A surface that mixes nonpolar side chains with charged and amide groups poses a double problem. A binder must cover the nonpolar parts closely, yet supply a partner for any polar group that it cuts off from water. The target here, a prefoldin subunit from Theileria, presents such a surface across helices, strands and loops.

The target sequence, which may be only one domain of the protein, is: MEDLINEINSLREKHREQTIVHSQLLTQQNESTAALNEIKLVEDDTKIFKATGPILTSQTKEDAVSTISKRLEYINTEIETVDKSITTLQSKIEEKCKKLEALKAKNTPTVPAST

The starting design is a minibinder of 76 residues: MSAEEMIALLERLVRERKLEEAIESLIRFLKENPDVSEEDLERMFAILAEGMKRSNGRPLTIRVSPNMPDIIFILN

Every structure and every effect on binding described here is predicted by computation, not measured. The starting design is the initial running best, although the prediction cannot place it reliably on the target.

The first candidate carries two mutations in the binder, F to V at position 73 in the second strand and L to A at position 75 in the loop after it. It is inferior by the score. Both mutations remove nonpolar surface, which may be the cost, but there are no dependable contacts to examine and their effects cannot be separated.

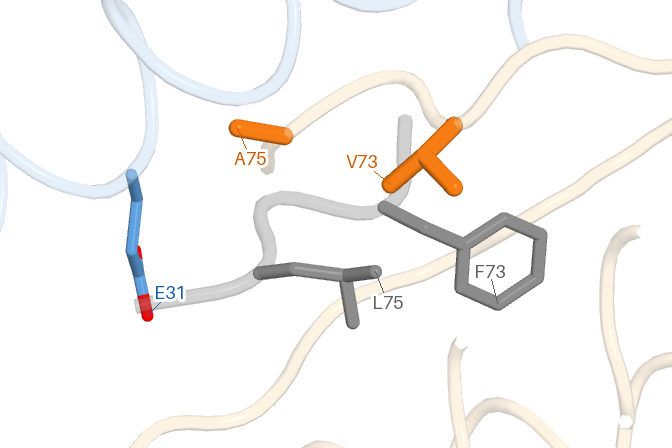
F to V at position 73 and L to A at position 75, with the old binder laid onto the new pose, old side chains in gray, new ones in orange and target E31 in blue. Here and below, any dashes link polar atoms that lie close in one sampled model; the text counts only contacts that most of the models share.

T to I at position 61, in the first strand, leaves the score about level. Both side chains branch at the beta carbon and suit a strand, which may explain the tolerance. The binder's placement stays uncertain, and the mutation is not kept.

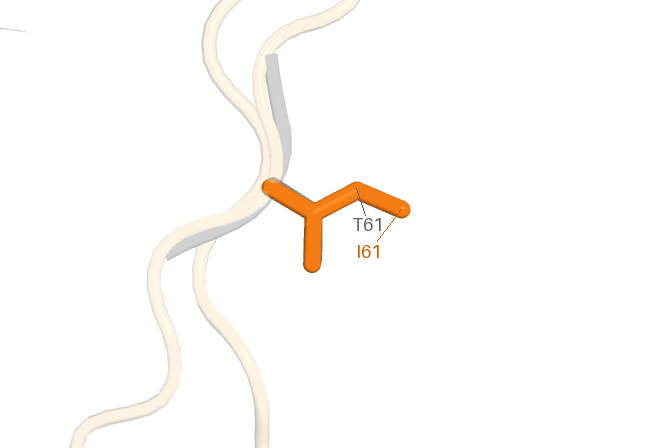
T to I at position 61, with no target residue near enough to draw.

With L to K at position 75, the design is expected to be a weaker binder. Lysine replaces a branched hydrocarbon in the loop with a flexible chain ending in a positive charge. Neither version has trustworthy contacts, so a preference for nonpolar character here is only an inference.

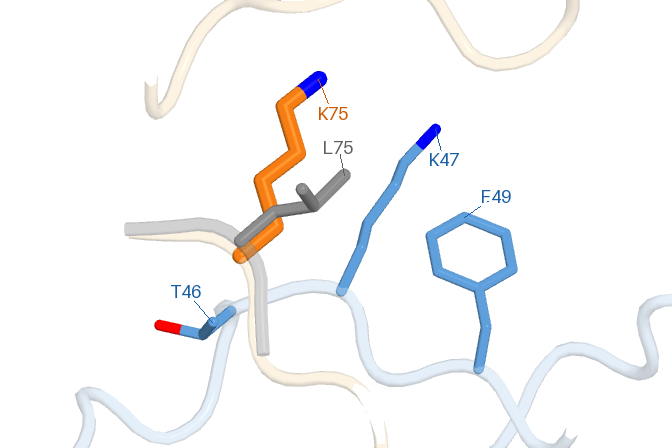
L to K at position 75, shown with target T46, K47 and F49.

The next candidate changes F to S at position 45, in the third helix, and is inferior by the score. Serine removes a large aromatic ring and is less favorable in a helix. The loss could affect the binder's own core or its interface, and without a settled complex the two cannot be told apart.

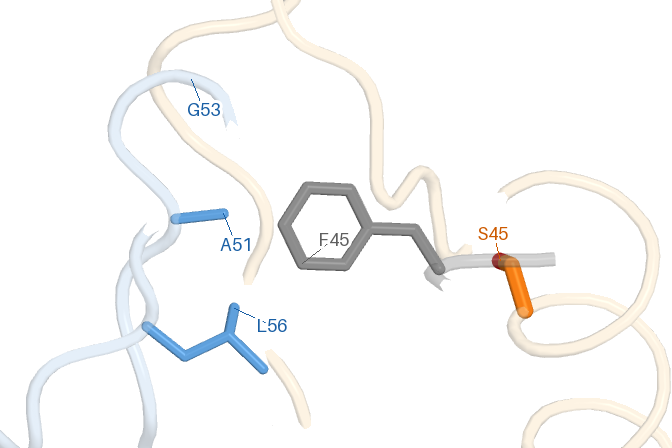
F to S at position 45, shown with target A51, G53 and L56.

Pairing L to Q at position 30, in the second helix, with F to M at position 73 gives a weaker predicted binder. One mutation puts an amide in place of a hydrocarbon, and the other trades a rigid ring for a flexible chain. Either could be responsible, and the binding geometry remains unresolved.

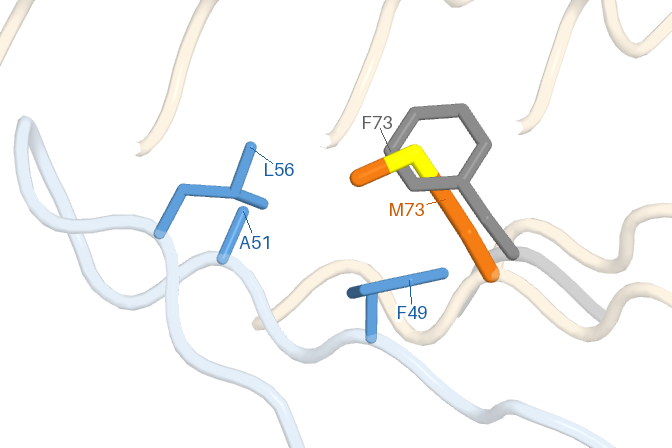
F to M at position 73, shown with target F49, A51 and L56.

I to K at position 62, in the first strand, together with L to S at position 75, is inferior by the score. Two nonpolar side chains become polar, so both would be harder to bury. No reliable contacts show which matters more.

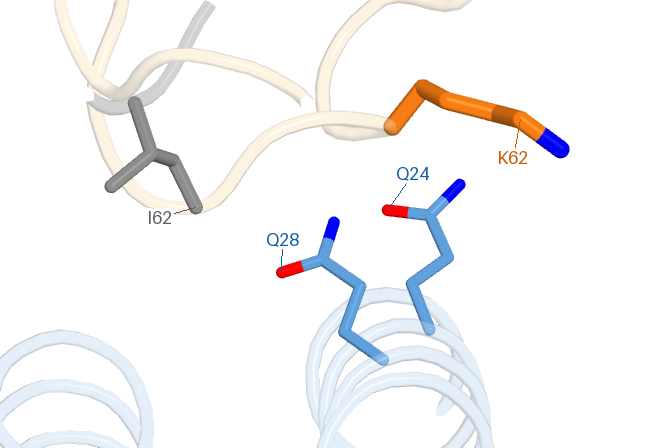
I to K at position 62, with target Q24 and Q28 and the old binder overlaid on the new pose.

Changing I to V at position 74, in the second strand, makes little difference to the score. The isoleucine has no assignable contacts, whereas the valine rests against target I48. Valine keeps the branched, nonpolar shape with one carbon fewer, which plausibly makes the two interchangeable. The starting design remains the running best.

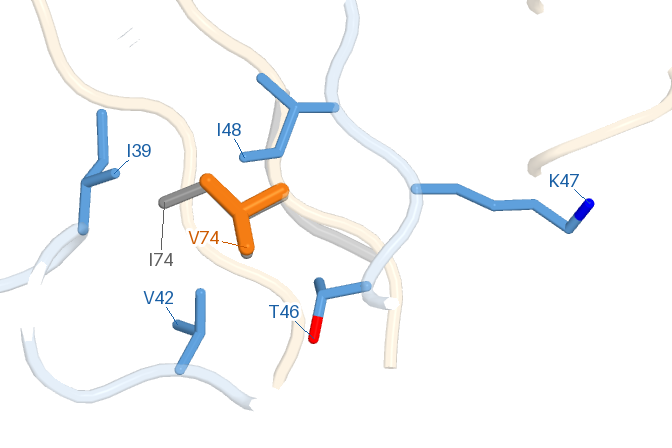
I to V at position 74, shown with target I39, V42, T46, K47 and I48.

A candidate with D to G at position 70, also in the second strand, is expected to bind more weakly. Glycine removes a carboxylate and frees the backbone, making a strand more costly to hold in shape. Either effect might contribute, since neither complex is defined well enough to decide.

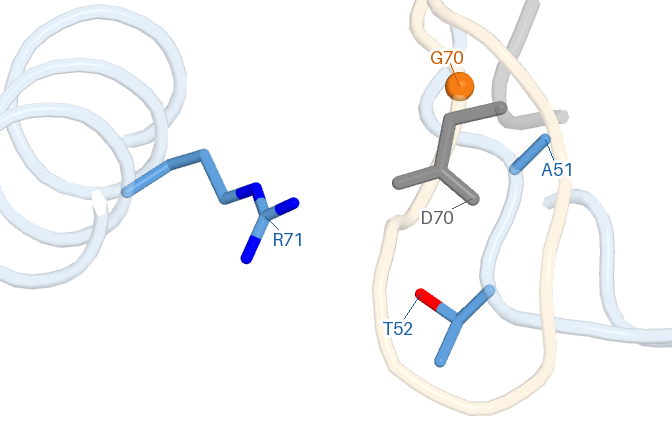
D to G at position 70, shown with target A51, T52 and R71.

I to Y at position 74 proves inferior by the score. The prediction offers no firm contacts for either residue. Set beside the neutral result for valine, however, the outcome suggests that this position accommodates a compact aliphatic group better than a long ring tipped with a hydroxyl.

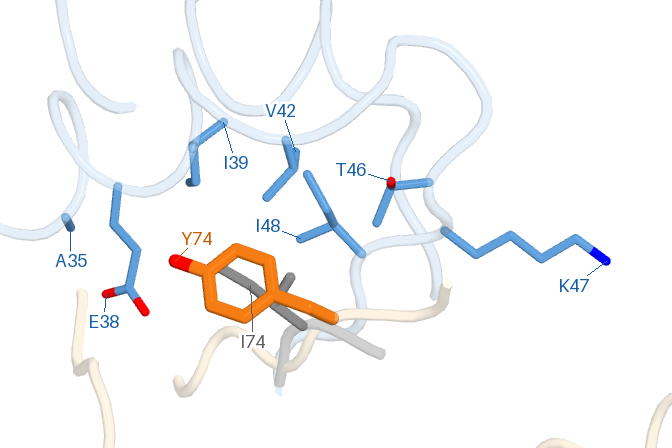
I to Y at position 74, with target residues including E38, I39, V42 and I48.

The mutation L to R at position 75 yields a design predicted to be a weaker binder. Its placement is again uncertain. Arginine now agrees with lysine, strengthening the inference that a long, positively charged side chain serves this loop less well than leucine.

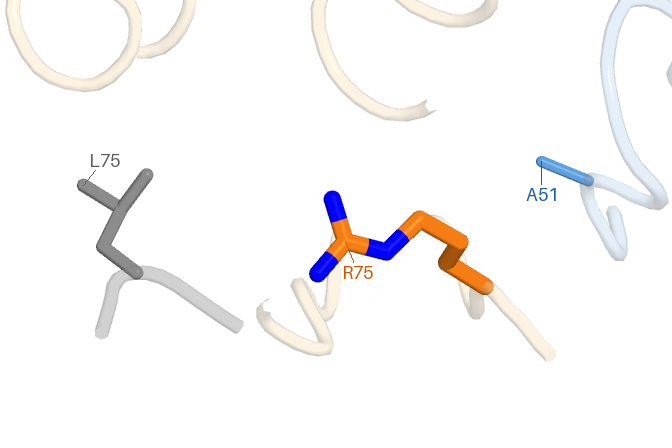
L to R at position 75, with target A51 and the old binder superimposed on the new pose.

With I to R at position 62, the candidate is inferior by the score. A strand-favoring hydrocarbon gives way to a strongly hydrated guanidinium group. That would be costly if the position needs to be buried, although no dependable contacts establish this.

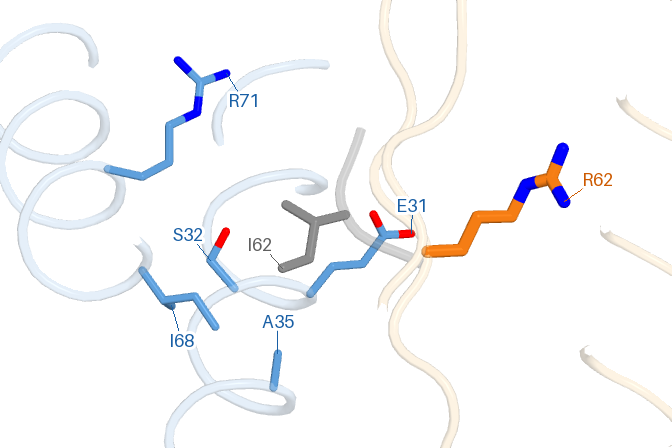
I to R at position 62, shown with target E31, S32, A35, I68 and R71.

Combining I to G at position 71, in the second strand, with L to K at position 75 is expected to weaken binding. Glycine may loosen the strand, but the lysine is already unfavorable alone. With the complex still unresolved, this result says little about position 71.

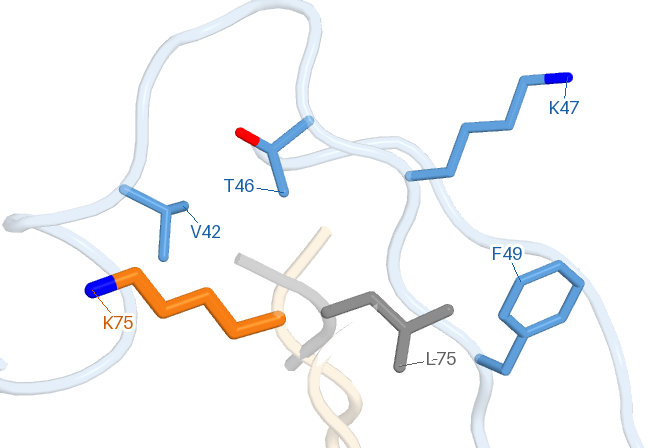
L to K at position 75 in the double mutant, shown with target V42, T46, K47 and F49.

Made alone, I to K at position 62 is inferior by the score. Lysine here is therefore unfavorable even without the serine at position 75 that accompanies it in the earlier pair. Contacts cannot supply a reason, but the matching result for arginine suggests that positive charge, or the loss of isoleucine's shape, suits this strand poorly.

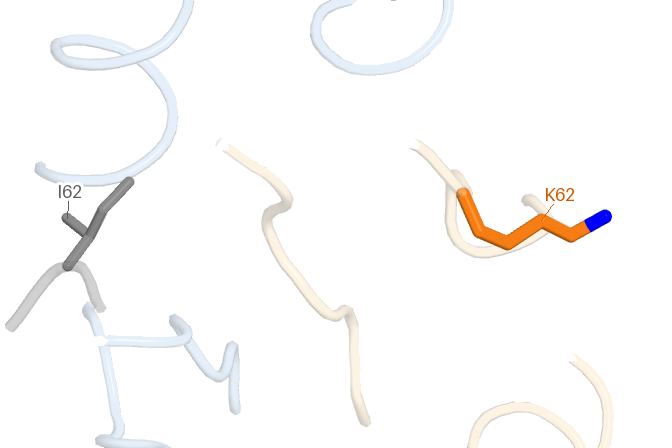
I to K at position 62, with the old binder laid onto the new pose and no target residue within drawing range.

Another candidate joins R to F at position 63, in the loop after the first strand, with D to N at position 70. A weaker binder is predicted. Each mutation removes a charge and could disturb a polar interaction, but the uncertain geometry allows no blame to be assigned. The running best is still the starting design.

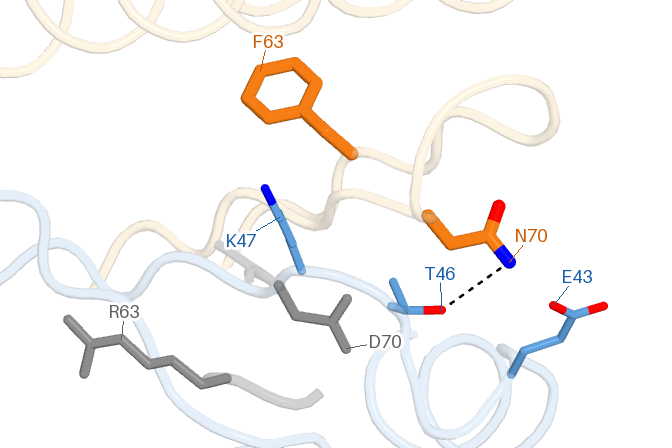
R to F at position 63 and D to N at position 70, with target E43, T46 and K47 and the old binder overlaid on the new pose.

P to V at position 59, in the first strand, is far superior by the score. The binder now takes a definite position, with its I62 against target I68, its V64 against target R71 and its D70 hydrogen-bonded to target T52. V59 itself makes no persistent contact with the target, so the benefit is probably indirect. Proline lacks a backbone amide hydrogen and restricts backbone rotation, whereas valine readily forms a strand. The mutation may thus let the strand adopt a shape that presents other residues to the target. This candidate becomes the running best.

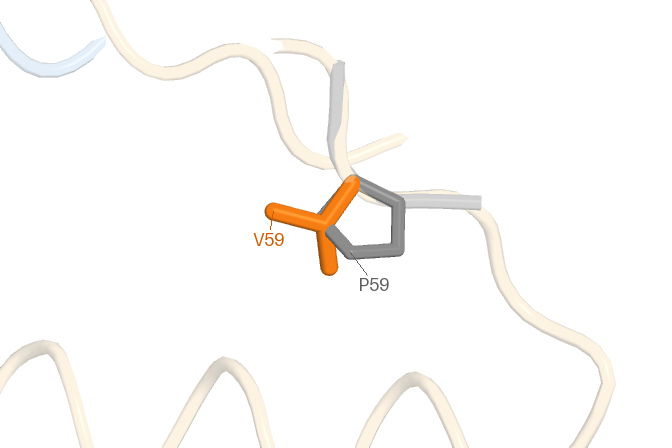
P to V at position 59, with no target residue close enough to appear.

Built on the V59 design, a candidate adds E to R at position 42, in the third helix, and S to Y at position 65, in the loop between the strands. It is expected to be a much stronger binder and becomes the running best. Position 42 has no lasting contact with the target as either glutamate or arginine. S65 has none either, but Y65 lies against target Q24 and T27. Tyrosine plausibly suits this polar stretch of helix because it offers a broad ring for packing while its hydroxyl can remain hydrated.

The interface also shifts. Binder I62 leaves target I68 and gains contact with target E31, binder V64 loses target R71, and the hydrogen bond from binder D70 to target T52 disappears. The tyrosine offers the most visible explanation for the gain, but neither mutation is tested alone, and the charge reversal at position 42 may contribute.

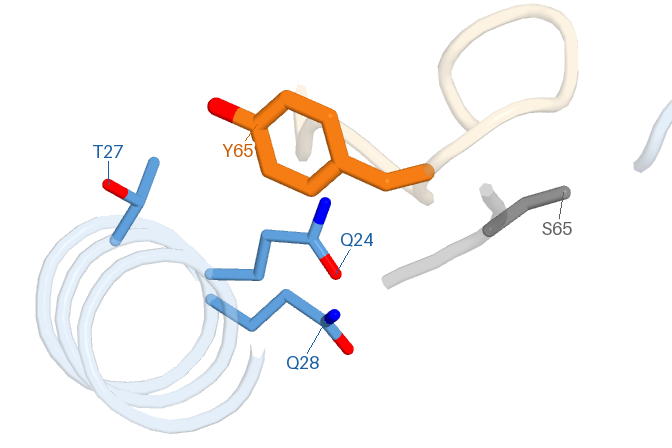
S to Y at position 65, with target Q24, T27 and Q28 and the old binder superimposed on the new pose.

The best design overall carries R42, V59 and Y65, is far superior to the start by the score, and has a confidently predicted interface. Its sequence is: MSAEEMIALLERLVRERKLEEAIESLIRFLKENPDVSEEDLRRMFAILAEGMKRSNGRVLTIRVYPNMPDIIFILN

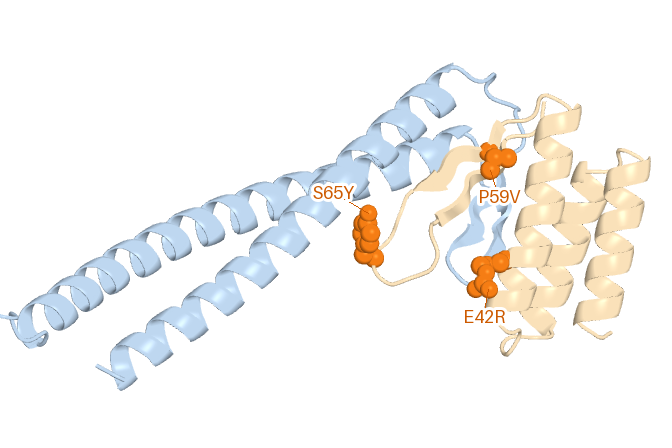
The whole final complex, with the target in pale blue, the binder in pale orange and the side chains that differ from the start as orange spheres.

For this target, the predictions favor a binder that pairs a strand with the target's backbone and surrounds that pairing with nonpolar side chains. Binder I71, F73 and L75 form backbone hydrogen bonds with target A51, F49 and K47, respectively. Binder I23, L26, I27, F73 and L75 together cover the patch formed by target F49 and L56, while binder L41 meets target P54 and binder F45 meets target A51.

Along the target's helix, the modelled interface uses aliphatic side chains at binder positions 60, 62 and 72 to cover the stretch from target E31 to I39, and the aromatic ring at position 65 to reach target Q24 and T27. Complementary charges accompany this packing: binder R58, R63 and E20 form salt bridges with target E38, E31 and K47, respectively. Many of these roles rest on the final model alone, without a single mutation to test them.

The predictions also favor valine over proline at binder position 59, even without a steady target contact, and arginine at 42 together with tyrosine at 65. As judged in the starting design, they accept isoleucine or valine at 74, and argue against lysine or arginine at 62 and 75, serine at 45, glycine at 70 and tyrosine at 74.